User: The target is the tail terminator protein: MIELLDREAPPDVRFLRAWLLPVGGGVGAKREPGDPFPFTLIQKFDGWENSHTQYGFYQFDHLAVAADGKSAYTACEDYARTIKRRMLYLRDHPWTEVDVPGWGLATADRVRCTESPRHDPYNNTDVERFIARYSVHLRLVTVAS

The starting minibinder is: SDAEMVESLKESVERLEKADLSKEDVRLFHKGKAVQGVEILLDSGILRKLPDEVFELNAFIERFDVSNPEDVERYKEMAEKILNEFERLQ

Here is the predicted structure of the unmutated complex.
Amino acid sequence: MIELLDREAPPDVRFLRAWLLPVGGGVGAKREPGDPFPFTLIQKFDGWENSHTQYGFYQFDHLAVAADGKSAYTACEDYARTIKRRMLYLRDHPWTEVDVPGWGLATADRVRCTESPRHDPYNNTDVERFIARYSVHLRLVTVAS
Amino acid sequence: SDAEMVESLKESVERLEKADLSKEDVRLFHKGKAVQGVEILLDSGILRKLPDEVFELNAFIERFDVSNPEDVERYKEMAEKILNEFERLQ
Repeated sequence: MIELLDREAPPDVRFLRAWLLPVGGGVGAKREPGDPFPFTLIQKFDGWENSHTQYGFYQFDHLAVAADGKSAYTACEDYARTIKRRMLYLRDHPWTEVDVPGWGLATADRVRCTESPRHDPYNNTDVERFIARYSVHLRLVTVAS
Repeated sequence: SDAEMVESLKESVERLEKADLSKEDVRLFHKGKAVQGVEILLDSGILRKLPDEVFELNAFIERFDVSNPEDVERYKEMAEKILNEFERLQ
């Protein structure tokens, strides 16, 4: 085993999940049967890193069913808009700390909504989907021991 | 809001002044936050109010070297100019 003094970004999906869970519903990289609605499925579709920044590009699939007197479409649209507002809070408040499970406190260096939520019909007639895209940059830090 | 964006710039300067810049991770972190702060200004109503000041800072920020004390002072001067002019316009 080679021991190296490495630098590492916070786990990106854990960062996003920790930030978004307080909105309500579920958030994760994988959806299992029985997971709640509304739900944000996070799919990293591109990314790279240099010596100091991890650049990640994520598609969020927002899934919802009819609830609280709203159609599935309206429930999903409202949820996607709320998630967007929460993400853009990070854009506008760069010193916001997120407590990332198994890591500690982290901030994002850049957050952009690169594609605003849009309706993208789902296979299931009871479930609606809105898709949005975000760019998130996470600073690498020296990993101790 | 514009006030929140300006407050973020003020916090960046204050934190930079207290930072242990002898550590590379700290320098990179503060460079990243300075860049982020300028991007916020470019996307805000502050750009319409103070375009010359914001554009000047934006031109500087690409070459900003946090390990260079003269660059740190220049960054602080430009940031304080924006803060002062914004306050005057309120």

None of these binders has been made or tested, so structures and binding effects alike are predictions.

The binder's D25, on helix 2, forms a salt bridge with target R7, packs against V141 and T142, and hydrogen-bonds to T142's side chain and backbone. Is D25S predicted to make the association less stable?

Expert: Yes, the predicted association becomes less stable, so the parent sequence stays. The mutant has no reliable pose, but serine is shorter and uncharged, so it probably gives up the pairing with R7.

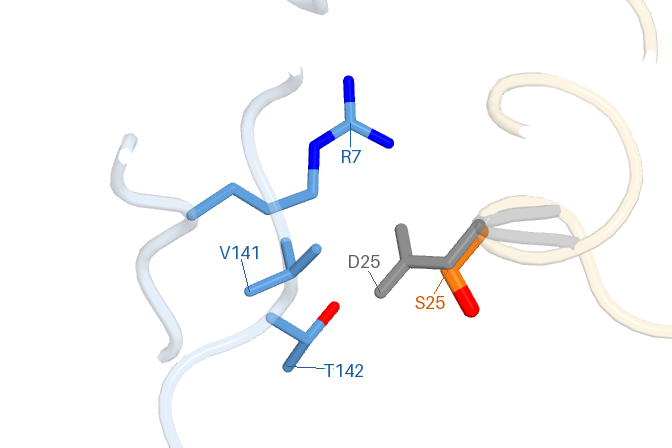
D25S is overlaid on the parent pose near target R7, V141 and T142, with the old side chain gray, the new one orange and target residues blue. Each close-up shows one of several predicted models, with close polar atoms joined by dashes; the description keeps to bonds found in a majority of the models.

User: Binder R15, on helix 1, rests on target W95, and I40, on helix 2, on target D92 and P94. Is the interaction likely to be reinforced by R15W+I40L?

Expert: No, it is likely undermined. The new contacts are uncertain. Tryptophan may crowd W95, or leucine's different branching may fit P94 less well.

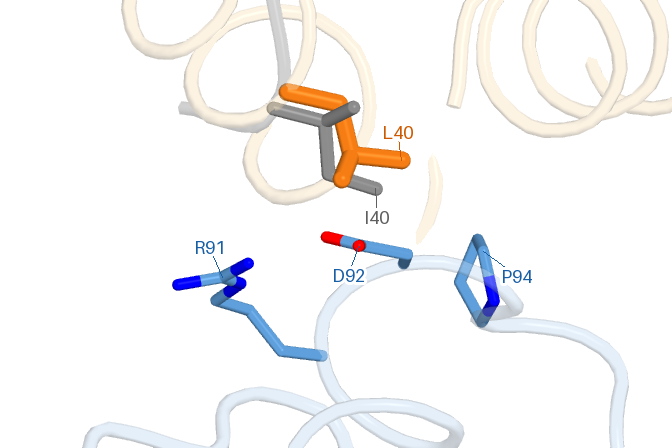
I40L is overlaid on the parent pose near target R91, D92 and P94.

User: On helix 2, G32 grazes target R139, and E39 forms salt bridges with target R110 and R112. Changing both along with D25 and I40, does D25R+G32Q+E39W+I40H do anything to predicted binding?

Expert: Yes, it is predicted to weaken it, leaving no clear pose. Removing two acids that face target arginines, and making one of them positive, plausibly spoils the charge match.

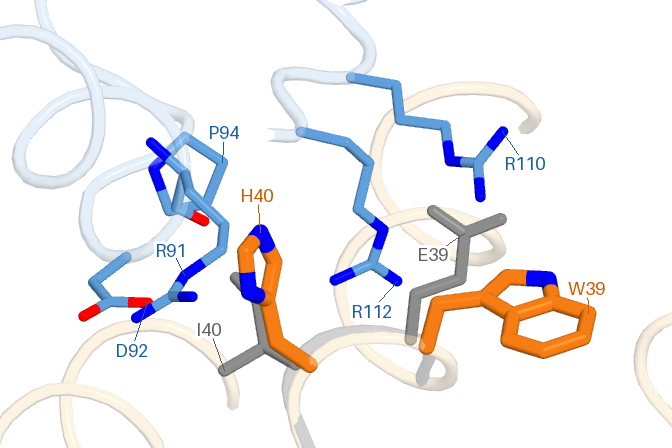
I40H and E39W are overlaid on the parent pose near target R91, D92, P94, R110 and R112.

User: Q36, on helix 2, touches target P94 and D109 and hydrogen-bonds to D109's backbone. If Q36H+E39Y were made, would it be expected to lose grip?

Expert: Yes, its modelled grip loosens. Its placement is unresolved, though tyrosine cannot replace E39's salt bridges, and either ring might fit awkwardly.

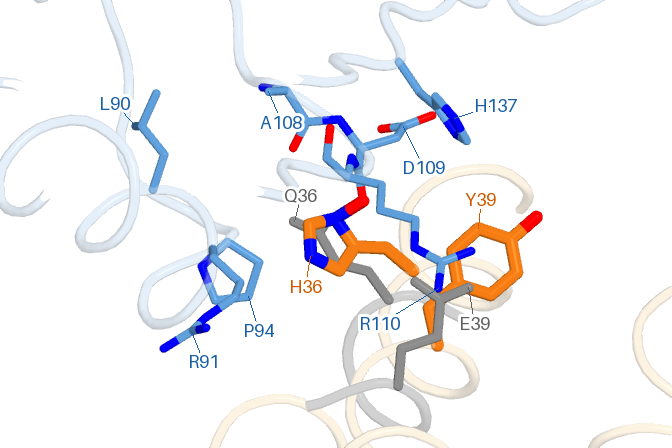
Q36H and E39Y are shown with target residues including P94, D109 and R110.

User: Does I40Q alone, at the contact with target D92 and P94, make the modelled binder stickier?

Expert: No, it is predicted to be less sticky. No dependable pose emerges, but a polar amide is probably a poorer partner than isoleucine for the proline ring.

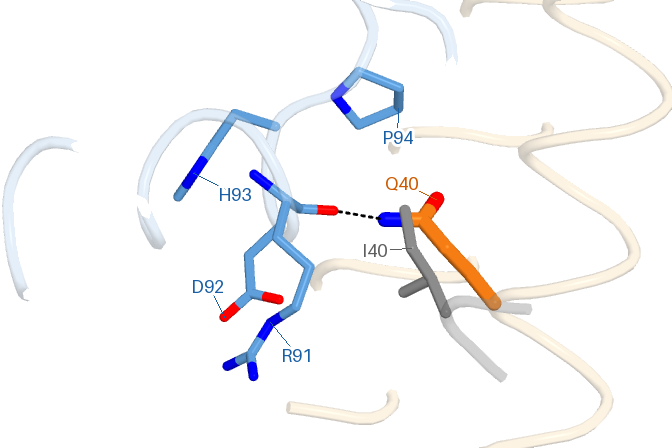
I40Q is shown with target R91, D92, H93 and P94.

User: Binder Q36 lies against target P94 and D109, while F55, on helix 4, has no consistent target contact. Can you tell me whether Q36A+F55L is likely to damage the interface?

Expert: It likely benefits binding, and this mutant becomes the parent sequence. A36 keeps the P94 contact and loses those with D109, L55 makes no steady contact, and binder S8 gains a backbone hydrogen bond to target W95. Alanine's small size and preference for helices may help, though F55L could contribute indirectly.

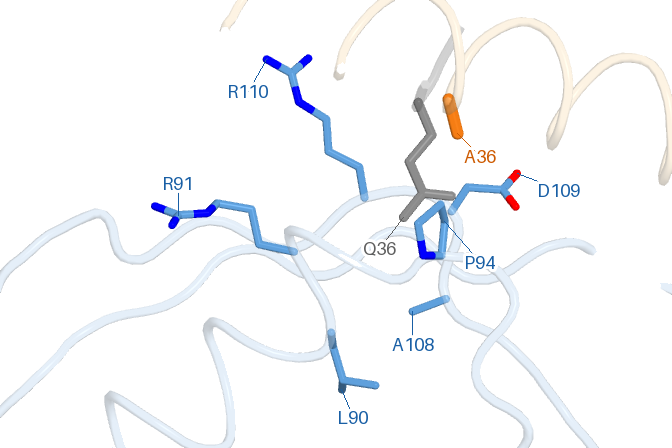
Q36A is shown with target residues including P94, D109 and R110.

User: Binder R15 and F29, the latter on helix 2, both lean on target W95, and R15 now pairs with target E97. Is R15Y+F29E predicted to destabilize the association?

Expert: Yes, the predicted association is far less stable, with no trustworthy pose. Tyrosine cannot keep the salt bridge, and glutamate may be costly to bury beside W95.

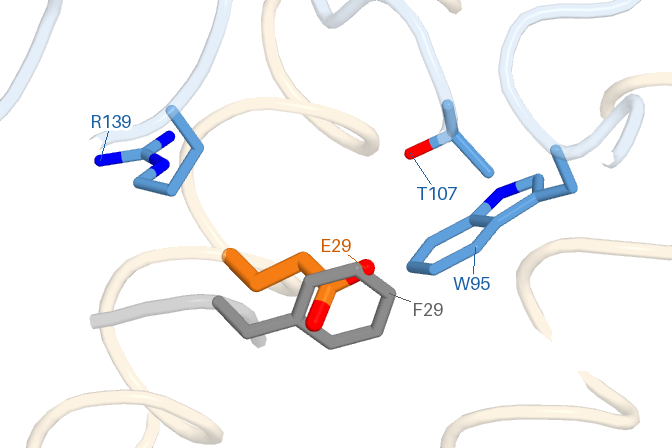
F29E is shown with target W95, T107 and R139.

User: Is the interaction likely to be reinforced by F29N alone, which removes that same ring from target W95?

Expert: Yes, it is likely reinforced, and F29N joins the parent sequence. N29 lies against target R139 instead, where a small neutral amide may be a better fit. Binder H30 now touches W95, and binder S12 trades packing on it for a hydrogen bond. The hydrogen bonds from binder S8 to W95 and from binder K33 to target P94's backbone disappear.

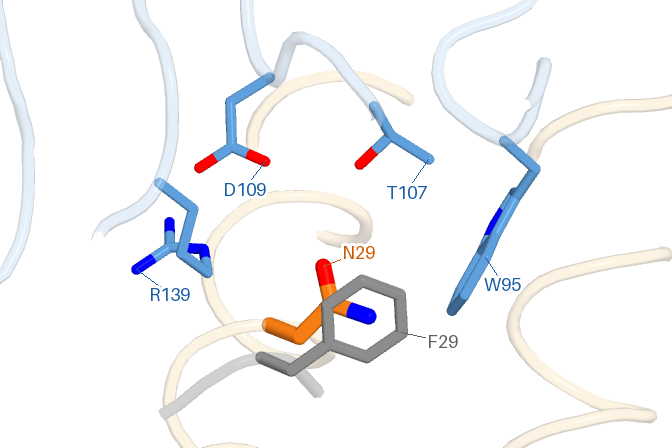
F29N is shown with target W95, T107, D109 and R139.

User: Binder D25 still holds target R7, V141 and T142, and A36 sits on target P94. Does D25S+A36Q do anything to predicted binding?

Expert: Yes, it greatly weakens predicted binding, and the pose is uncertain. D25S is already unfavorable alone, and A36Q reverses half of a favorable pair, so both may contribute.

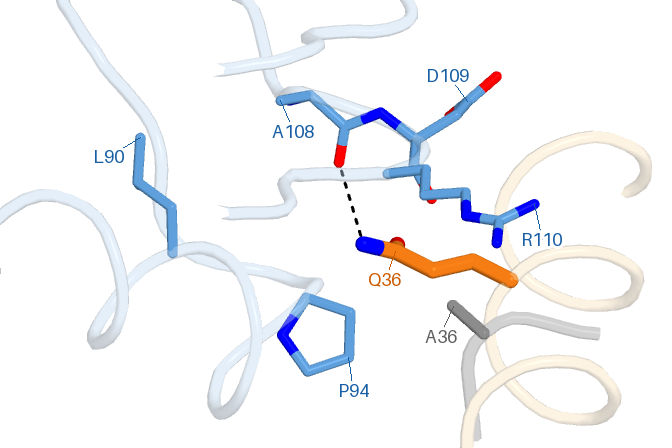
A36Q is shown with target residues including P94, D109 and R110.

User: E4, on helix 1, touches target H93, and I40 still covers target D92 and P94. Would an E4Q+I40S mutant be expected to lose grip?

Expert: Yes, its predicted grip loosens sharply. Q4 keeps the H93 contact, but S40 makes no lasting one. Binder S12 loses its bond to target W95, and L28 its contact with target H52, although binder K33 regains its bond to P94's backbone and D43 pairs with target R112. Lost nonpolar packing at position 40 seems the likelier cause, consistent with I40Q.

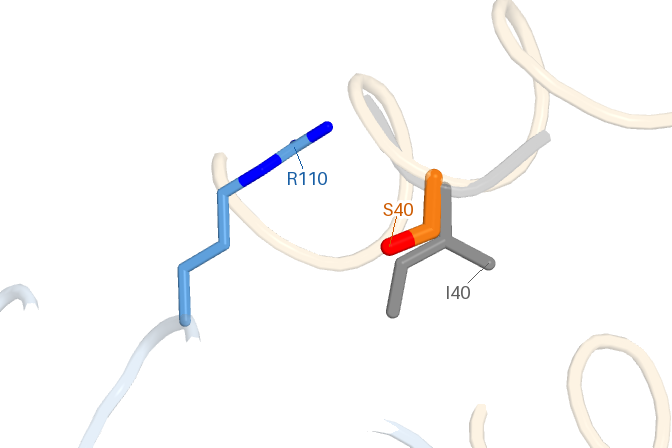
I40S is shown near target R110, with the parent overlaid on the mutant's pose.

User: Binder S12 hydrogen-bonds to target W95, and N29 touches target R139. L28, on helix 2, meets target H52 and bonds through its own backbone to R139. With D25 changed too, does S12A+D25S+L28F+N29V make the modelled binder stickier?

Expert: No, it is predicted to be far less sticky, and it cannot be placed reliably. Losing D25's charge is again a suspect, but the four effects cannot be separated.

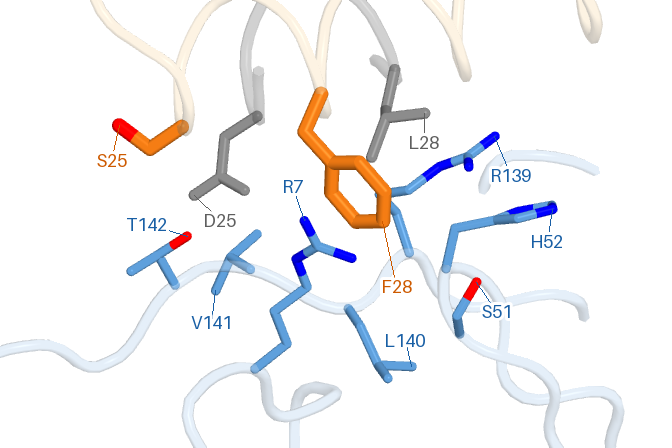
L28F and D25S are shown with target residues including R7, H52, R139 and T142.

User: G37, on helix 2, has no steady contact with the target. Can you tell me whether G37T is likely to damage the interface?

Expert: Yes, binding likely suffers badly. T37 only brushes target P94. The binder loses M5's contact with target D92, S12's bond to target W95 and D25's contact with target V141. The added bulk may shift how this particular parent sits, though the slight new contact hardly explains so large a drop.

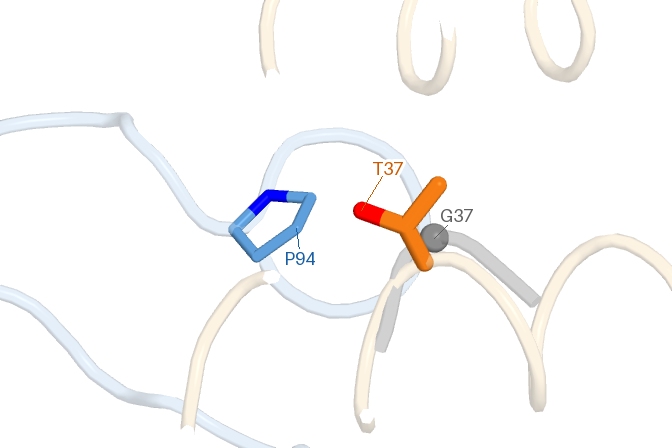
G37T is shown with target P94.

User: K33, on helix 2, lies across target P94 and W95, hydrogen-bonds to T107 and forms a salt bridge with D109. Binder S12 also bonds to W95. Is S12Q+K33F predicted to make the association less stable?

Expert: Yes, much less stable in the prediction, with no settled pose. Phenylalanine offers neither lysine's charge nor its hydrogen bonding, which probably matters, and glutamine may be too long beside W95.

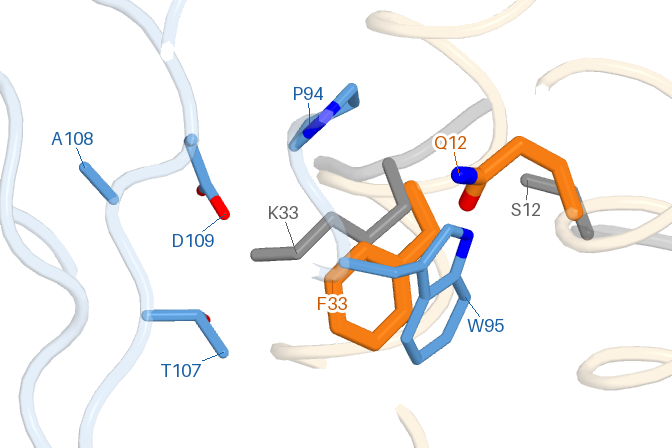
K33F and S12Q are overlaid on the parent pose near target P94, W95, T107, A108 and D109.

User: E11, on helix 1, rests against target W95, while D25 engages target R7, V141 and T142. Is the interaction likely to be reinforced by E11R+D25T?

Expert: No, it is likely undermined severely. The new contacts are unclear, but threonine, like serine, lacks a charge to pair with R7. What E11R adds is unknown.

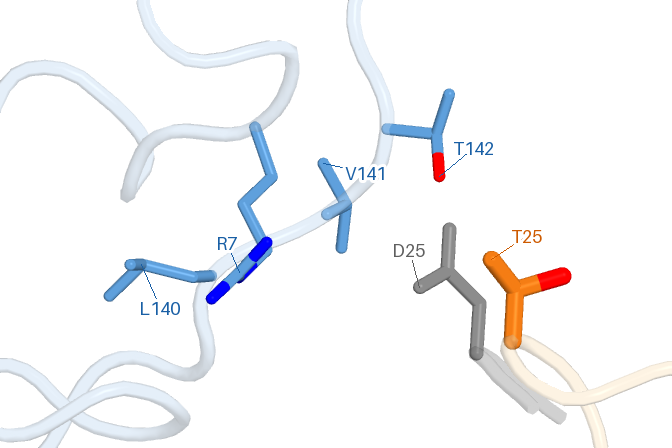
D25T is shown with target R7, L140, V141 and T142.

User: E24, on helix 2, packs and forms a salt bridge with target R7. Binder S12, N29 and A36 meet target W95, R139 and P94, respectively. Does S12E+E24D+N29W+A36N affect predicted binding at all?

Expert: Yes, predicted binding is much weaker, and no convincing pose appears. Three compact side chains grow while the acid facing R7 shortens, so crowding and lost reach are both plausible.

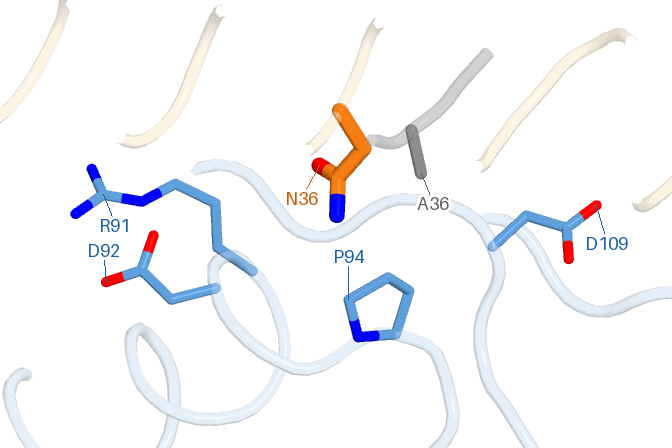
A36N is overlaid on the parent pose near target R91, D92, P94 and D109.

User: Binder E4 touches target H93, K33 spans target P94, W95, T107 and D109, A36 meets target P94, and E39 pairs with target R110. Would E4Q+K33R+A36M+E39D be expected to lose grip?

Expert: Yes, its modelled grip loosens greatly, and the binder docks differently. Q4 has no steady contact, R33 pairs with target D46, and M36 lies on target G47, W48 and Y55. D39 touches Y55, forms a salt bridge with target R112 and hydrogen-bonds to target H137. Positions 33 and 39 keep their charges, which suggests that charge there is not enough to hold the original pose.

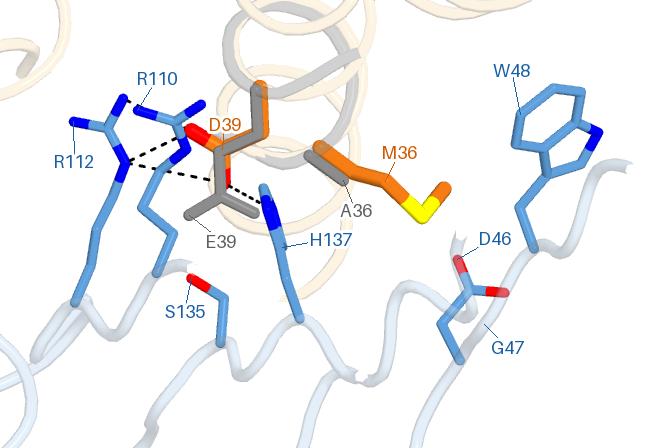
E39D and A36M are shown near target residues including G47, W48, R112 and H137, with the parent overlaid on the mutant's pose.

User: Binder S12 bonds to target W95, L28 meets target H52 and R139, G32 skims target D109 and R139, and G37 has no steady partner. Does S12A+L28H+G32T+G37T make the modelled binder stickier?

Expert: Yes, it is predicted to be stickier, and it becomes the parent sequence. H28 keeps the H52 contact, T32 packs against D109, and both hydrogen-bond to R139, as does binder N29. A12 and T37 only graze target W95 and P94, respectively. Binder S8 gains a hydrogen bond to target D92's backbone and E24 one to H52, while binder D25 loses its packing on target V141 and T142 and its bond to T142's backbone.

The polar network around R139 is a plausible source of the gain, though no mutant isolates it. G37T is very unfavorable alone, so its cost is apparently either outweighed or dependent on its neighbors.

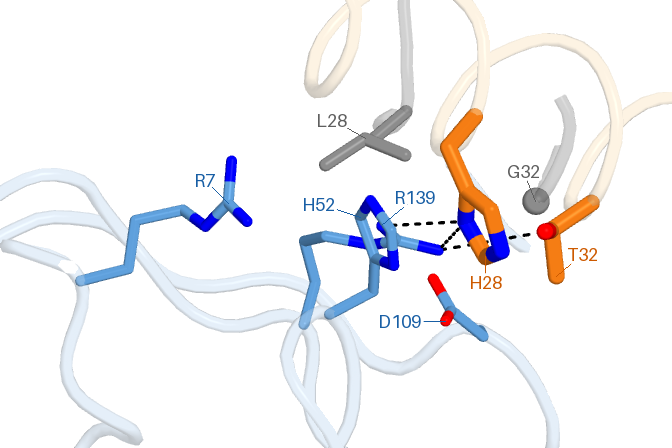
L28H and G32T are shown with target R7, H52, D109 and R139.

User: Binder E39 still forms a salt bridge with target R110. Can you tell me whether E39A is likely to damage the interface?

Expert: Yes, binding likely suffers greatly, so E39 stays. A39 touches R110 but cannot pair with its charge. The binder also loses E4's contact with target H93 and the hydrogen bonds from E24 to target H52 and from H28 to target R139. H28 packs against R139 instead, and binder T32 and K33 gain bonds to target D109 and P94's backbone, respectively. The salt bridge probably helps seat the whole helix.

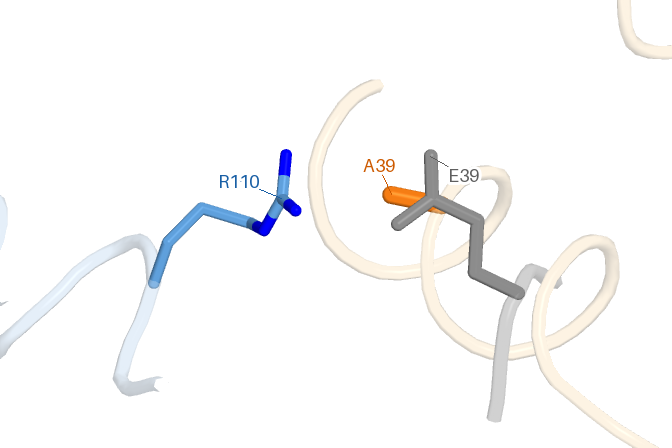
E39A is shown with target R110.

User: Which design comes out best overall?

Expert: It carries S12A+L28H+F29N+G32T+Q36A+G37T+F55L, has a confidently modelled interface and is predicted to bind far better than the start. Its sequence is: SDAEMVESLKEAVERLEKADLSKEDVRHNHKTKAVATVEILLDSGILRKLPDEVLELNAFIERFDVSNPEDVERYKEMAEKILNEFERLQ

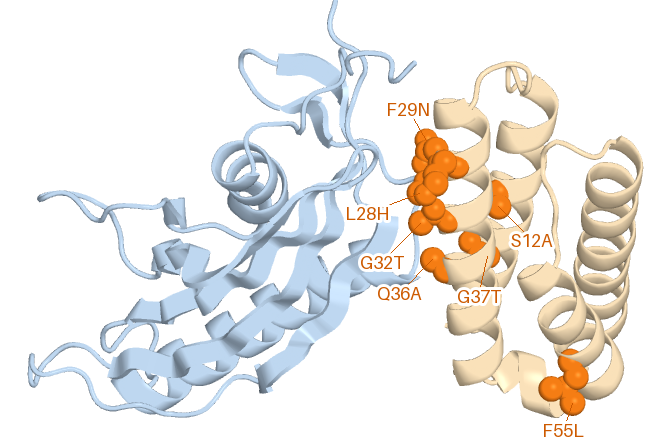
The final complex is shown with the target pale blue, the binder pale orange and side chains that differ from the start as orange spheres.

User: What does this target want from a binder?

Expert: The predictions favor a helix 2 that matches the target's charges: aspartate at 25 near target R7 and T142, glutamate at 39 for target R110, and lysine at 33 for target D109 and T107. Single mutants support the two acids, whereas K33 changes only in combinations. Compact polar residues, here H28, N29 and T32, appear to suit target R139.

The target's P94 and W95 offer a packing surface. Binder I40 covers P94 and neighboring D92, while binder E11, R15, N29, H30 and K33 surround W95, with R15 also pairing with target E97. Alanine is favored at binder position 36, though that evidence comes only from combined mutations.

The predictions argue against removing the acids at 25 or 39, making 40 polar and, more tentatively, replacing K33 or enlarging 36. Threonine at 37 is tolerated only alongside other changes, so a mutation is best judged in the sequence that will carry it.